The target is carbon monoxide dehydrogenase subunit G from Bacillales: MATGTHIVEVPVEIENVWDFVSDMEKWAKLVPGYSAHTMIDDKNSTWTFKGNVGVLKKTVEVEITILEWAAPSKVTFELKGISDNFTGNGYFLAESIDAQNTRMTGFLEVTAGGLAGPVLNPIFKPIVPKATQMLTDRVANKIKMVNV

The starting design is a 69-residue minibinder with three helices: DNLKEADRALAVAKEVIDENPDSDDPIMGAIRELYEALKEHRGTATSEMLSAAKLAIITAINLFFMSNQ

Here is the predicted structure of the unmutated complex.
Amino acid sequence: MATGTHIVEVPVEIENVWDFVSDMEKWAKLVPGYSAHTMIDDKNSTWTFKGNVGVLKKTVEVEITILEWAAPSKVTFELKGISDNFTGNGYFLAESIDAQNTRMTGFLEVTAGGLAGPVLNPIFKPIVPKATQMLTDRVANKIKMVNV
Amino acid sequence: DNLKEADRALAVAKEVIDENPDSDDPIMGAIRELYEALKEHRGTATSEMLSAAKLAIITAINLFFMSNQ
Repeated sequence: MATGTHIVEVPVEIENVWDFVSDMEKWAKLVPGYSAHTMIDDKNSTWTFKGNVGVLKKTVEVEITILEWAAPSKVTFELKGISDNFTGNGYFLAESIDAQNTRMTGFLEVTAGGLAGPVLNPIFKPIVPKATQMLTDRVANKIKMVNV
Repeated sequence: DNLKEADRALAVAKEVIDENPDSDDPIMGAIRELYEALKEHRGTATSEMLSAAKLAIITAINLFFMSNQ
């Protein structure tokens, strides 16, 4: 099991932060490795990630389930690998610092299962925190840009 | 076929490791551990384990380079 938590503060009101985060189409492309996603309904989606190093290529498909859209502050979700055996959960949390400033928290937890678990889980320990940081920072930066 | 892909993954990981011998980045540490584990077990690993090792190597290397730009 690997976890990542990242916190960033933006000079944007919480309602504008939430308007951005609650619309998955605004930030989907910011997820590291993103290739595509398909909405099944308002809480269920399938995501495709692609990576390559030289000629070495891998495509990963993931099912995302939103547990709750708790406006204006929190979304909670689970993830499950379709093409690979892993599971996870996470949340985004927005908290007003004051009327003009919001603290954004991204959290992700991932566990590799099956026969590959012993190989993959140690690797996820440094990966998940970095991926969480990159996504949270990218979303925060985009929110700042569109709310100037 | 999976063994061929495992050997490609080992070669790619080794090149990255050799080009970054003094890195203290935890992701590079994970790449080194994965390289050694796959190298040690490639002859007895299942198809599932070889595919998972390929995923881990690609993910870790890409994340390492993204985080160092």

The target site has a strand side, including G51 to V53, L56 to K58 and F86, and a helical side, including L120, I123, F124, I127 and M134. Binder helix 3 spans both, while helix 1 meets the strands and helix 2 the helices. All structures and binding outcomes here are computed, not measured. Each variant is compared with the parent sequence, the best design so far, and every swap is in the binder.

Q: In helix 2, E33 grazes target P122, while I58 in helix 3 lies against target G51, N52 and L56 to K58. Does predicted binding survive E33R and I58F intact?

A: No, it weakens. R33 only brushes the target. F58 covers much the same strand surface, but binder K54 loses its hydrogen bond to the backbone of target K57. The ring may be too bulky here, though either swap could be responsible.

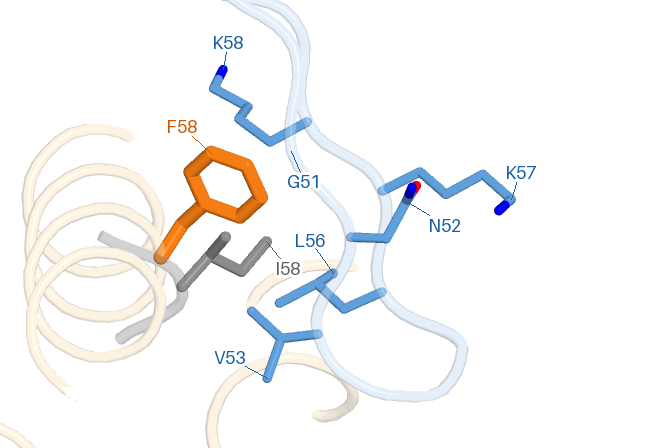
I58F beside target G51 to V53 and L56 to K58, with the old side chain gray, the new one orange and target residues blue. Dashes in these pictures mark polar contacts in a single prediction; the description keeps to bonds found in a majority of the models.

Q: E33 barely reaches target P122, and A56 in helix 3 skims target L120 and I123. Is the variant with E33M and A56T predicted to bind worse than the parent sequence?

A: No, it is far better, and both swaps are kept. M33 rests on target P122 and I123, T56 meets target F124, and binder S51 gains a hydrogen bond to target D84. Together the swaps probably cover the nonpolar helical surface more fully.

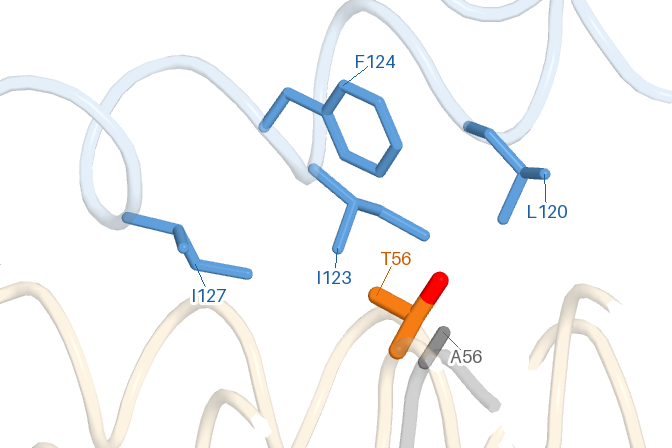
A56T with target L120, I123, F124 and I127.

Q: E5 in helix 1 brushes target L56, and L55 in helix 3 sits among target K58, V60, D84 and F86. Is complex formation favoured or disfavoured by E5L and L55K?

A: Strongly disfavoured in the prediction, which cannot place the binder reliably. Burying a charge where leucine fits is a plausible cause, although L55K is not tested alone.

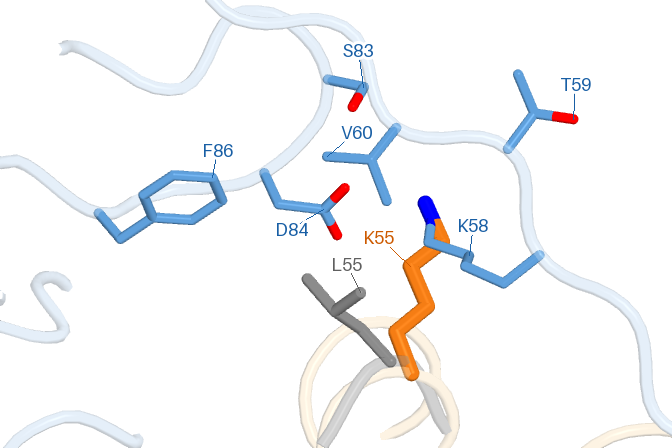
L55K overlaid on the parent's pose, with target K58, T59, V60, S83, D84 and F86.

Q: A9 in helix 1 touches target L56. What is the net effect on binding of A9Q?

A: A predicted net gain, so Q9 joins the parent sequence. It still touches target L56, while binder K54 gains contact with target K57 and binder M49 leaves target L115. These shifts do not clearly explain the gain.

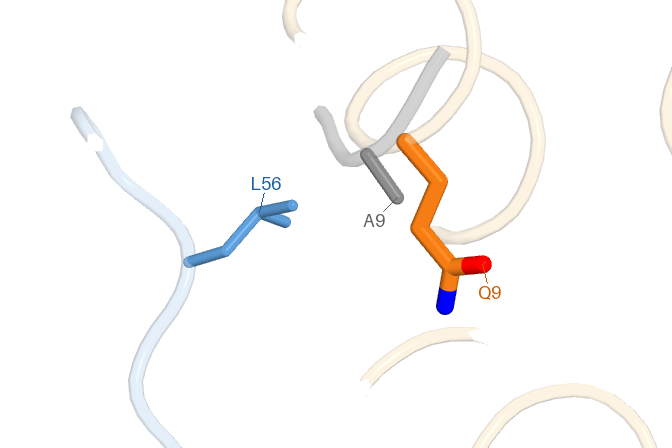
A9Q beside target L56.

Q: K54 in helix 3 runs along target L56 to K58 and hydrogen-bonds to the K57 backbone. Up, down or flat: predicted binding after K54Y?

A: Sharply down. Y54 keeps those contacts, though in helix 1 binder Q9 loses target L56 and binder R8 picks it up. The contacts hardly explain so large a drop, but the strand may suit a flexible, positive side chain better than a ring.

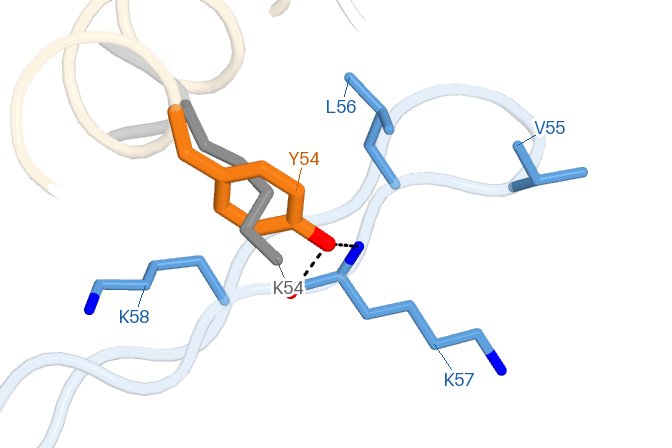
K54Y with target V55 to K58.

Q: Loop residue G43 has no lasting target contact. In helix 3, M49 touches target A116 and N62 grazes target N52 and V53. Do G43D, M49F and N62E disrupt association?

A: No, modelled association is about the same, and the parent sequence stays. F49 adds target V119 and E62 hydrogen-bonds to the backbone of target N52, so extra contacts need not mean a better design.

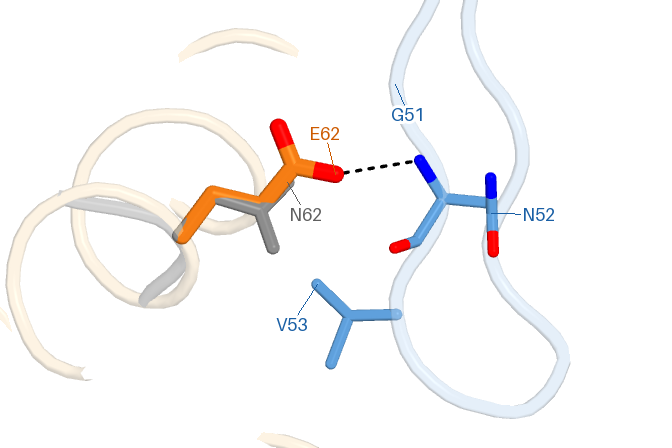
N62E with target G51, N52 and V53.

Q: In helix 3, I57 skims target L56, and I58 covers target G51 to V53 and L56 to K58. Does predicted binding survive I57V and I58V?

A: Yes, essentially intact, though neither swap is kept. V57 still skims target L56, while V58 lets go of target K57 and K58. Its remaining strand contacts appear sufficient.

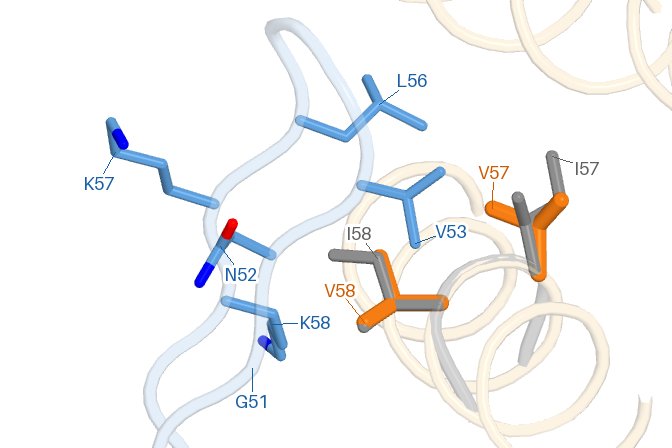
I57V and I58V with target G51 to V53 and L56 to K58.

Q: Along helix 3, A52 barely reaches target L120, A53 has no steady partner, and M66 touches target P32 and M134. Is the variant with A52I, A53F and M66E expected to bind worse than the parent sequence?

A: No, it is better, and all three swaps carry forward. I52 contacts target F86 and L120, and F53 covers target V119 and L120. E66 keeps target M134 and forms a salt bridge with target R138. Added nonpolar packing and charge pairing could both contribute.

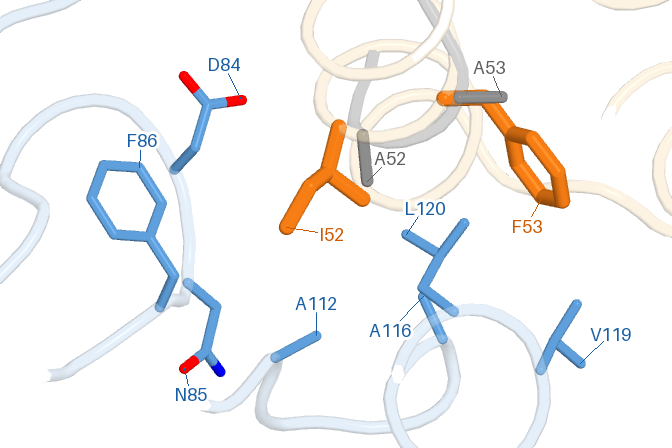
A52I and A53F with target D84 to F86, A112, A116, V119 and L120.

Q: R8 in helix 1 rests on target V55, and I27 in helix 2 on target I127 and K130. Do R8M and I27Y favour or disfavour the modelled complex?

A: They strongly disfavour it. Both new side chains keep those partners and M8 adds target L56, while binder L63 loses target A131. The contacts leave the size of the loss unexplained, and neither swap can be singled out.

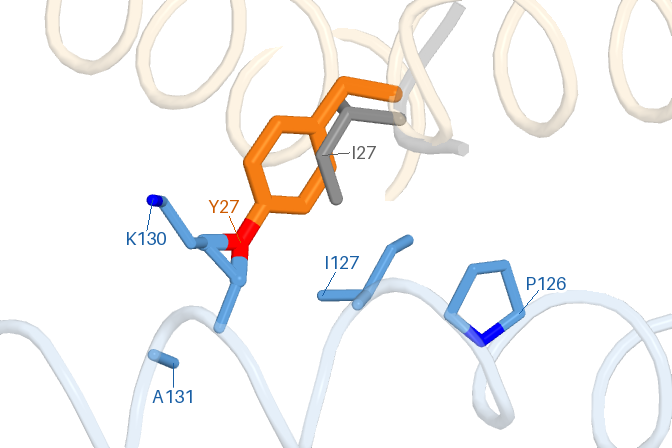
I27Y with target P126, I127, K130 and A131.

Q: L34 in helix 2 touches target I123, and I58 lies across the target strands around V53 and L56. What is the net effect of L34A and I58Q?

A: No net effect on predicted binding, so the parent sequence stands. A34 still reaches target I123. Q58 retains much of the strand packing and hydrogen-bonds to the backbone of target G51, which may offset the cost of burying a polar group.

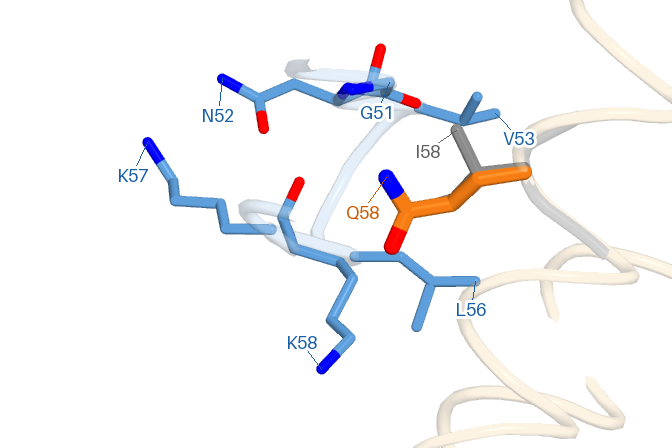
I58Q with target G51 to V53 and L56 to K58.

Q: F53 in helix 3 covers target V119 and L120. Is computed binding up, down or flat after F53V?

A: Flat, and F53 stays. Valine only grazes target L120, and binder H41 and M49 lose their contacts with target V119 and A116, respectively. The ring therefore seems dispensable.

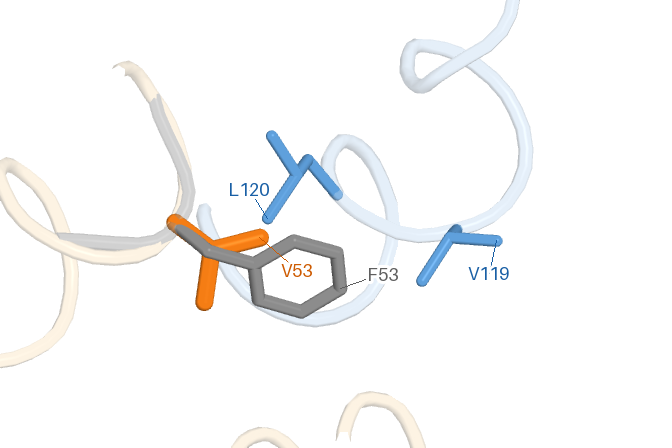
F53V with target V119 and L120.

Q: M49, early in helix 3, touches target A116. Does M49Y disrupt association?

A: No, predicted association is unaffected, and the swap is not kept. Y49 adds target L115, while binder M33 loses target P122 and binder H41 loses target V119. As with phenylalanine, there seems to be room for a ring but little reward.

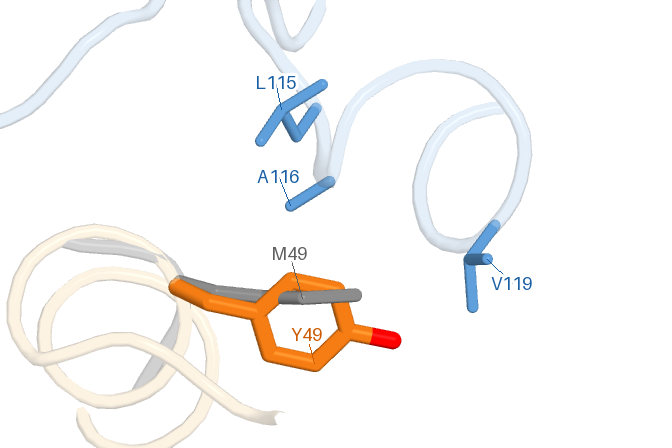
M49Y with target L115, A116 and V119.

Q: I52 in helix 3 sits against target F86 and L120. Does predicted binding survive I52K intact?

A: No, it weakens. K52 keeps target L120 and reaches N85 and A116, but loses F86. This lone swap suggests that the patch prefers a hydrophobic side chain to a charged one.

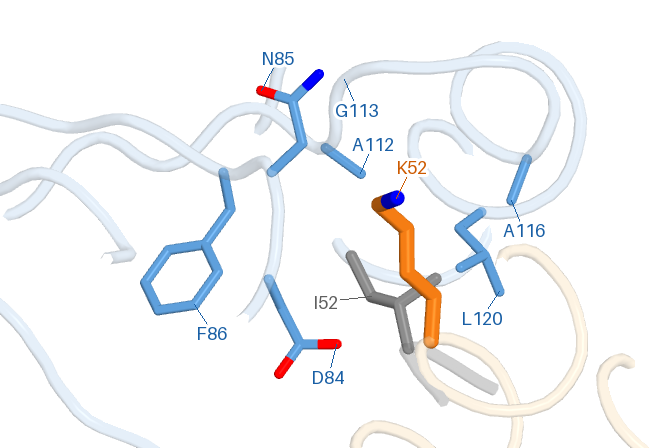
I52K with target D84 to F86, A112, G113, A116 and L120.

Q: A30 in helix 2 meets target I127, and L63 in helix 3 meets target A131 and M134. Is the variant with A30K and L63R predicted to bind worse than the parent sequence?

A: Yes, far worse, and no dependable bound arrangement emerges. Long, positive side chains may crowd this nonpolar surface or be repelled by nearby target K130. Their separate effects are unknown.

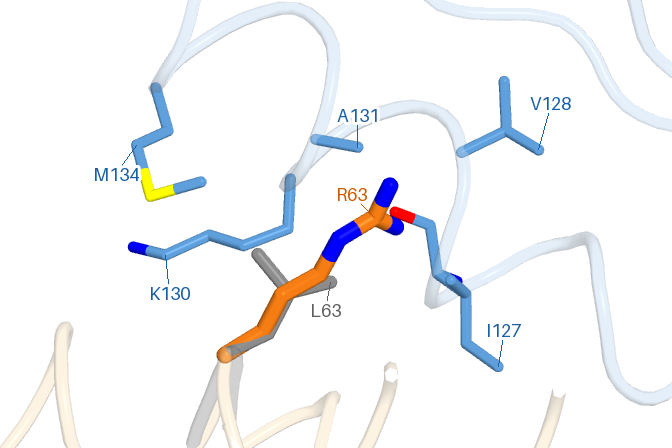
L63R overlaid on the parent's pose, with target I127, V128, K130, A131 and M134.

Q: In helix 2, P26 brushes target P126, and M33 lies on target P122 and I123. Is complex formation favoured or disfavoured by P26E and M33Q?

A: Neither, by prediction, and the parent sequence is retained. E26 remains peripheral, and Q33 holds target I123 but not P122. Methionine thus appears unnecessary here, hinting that T56 matters in the earlier paired gain.

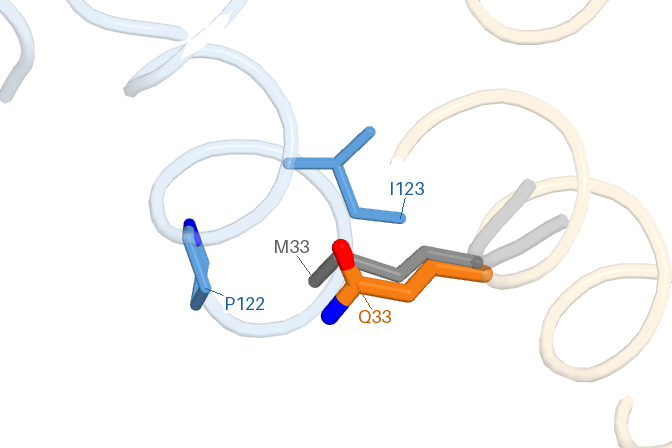
M33Q with target P122 and I123.

Q: E5 grazes target L56, and M33 touches target P122 and I123. K54 lies against target L56 and K58 and bonds to the K57 backbone. What is the net effect of E5F, M33I and K54T?

A: A net loss in predicted binding. F5 stays marginal, I33 keeps only target I123, and T54 scarcely reaches the strand and lacks the hydrogen bond. Losing lysine is a likely cause, consistent with K54Y, though the other swaps may contribute.

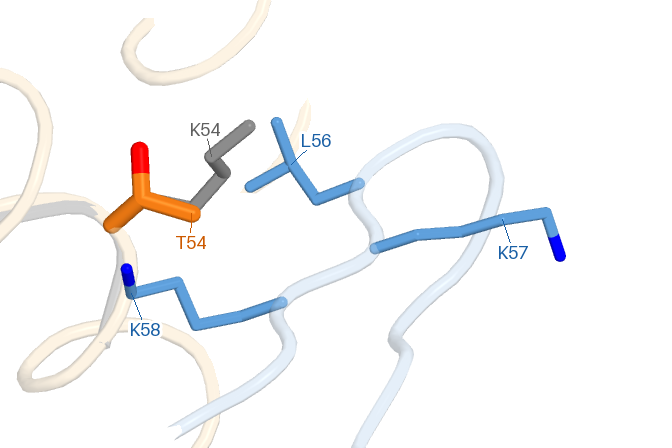
K54T with target L56, K57 and K58.

The best design carries A9Q, E33M, A52I, A53F, A56T and M66E, and is predicted to bind far better than the start: DNLKEADRQLAVAKEVIDENPDSDDPIMGAIRMLYEALKEHRGTATSEMLSIFKLTIITAINLFFESNQ

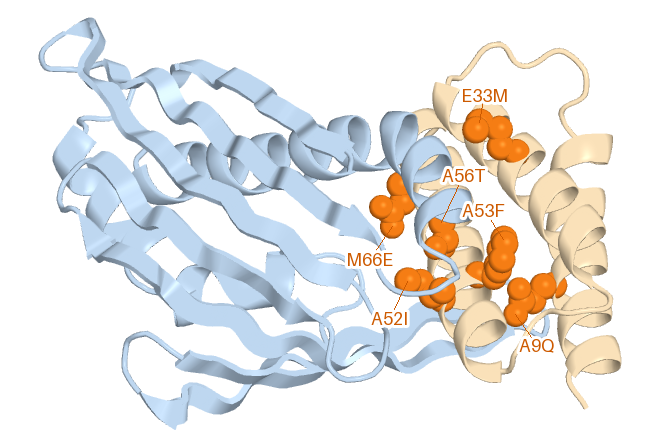
The whole final complex, with the target pale blue, the binder pale orange and side chains that differ from the start as orange spheres.

The predictions favour an interface carried by binder helix 3. Facing the target strands, they favour lysine at binder position 54, bonded to the backbone, and aliphatic side chains at 52 and 55 against target F86, with glutamine at 9 in support. Facing the target helices, the favoured combination has binder T56 on target F124, binder A30 and L63 on nonpolar surface, and binder E66 paired with target R138, although none of these is tested alone.

Binder positions 33, 49 and 53 allow some variety, and 58 accepts valine or glutamine. The predictions argue against tyrosine at 54 and lysine at 52. Less certainly, because the swaps come in groups, they also argue against positive charge at 30, 55 or 63, a short side chain at 54, a ring at 58, and R8M combined with I27Y.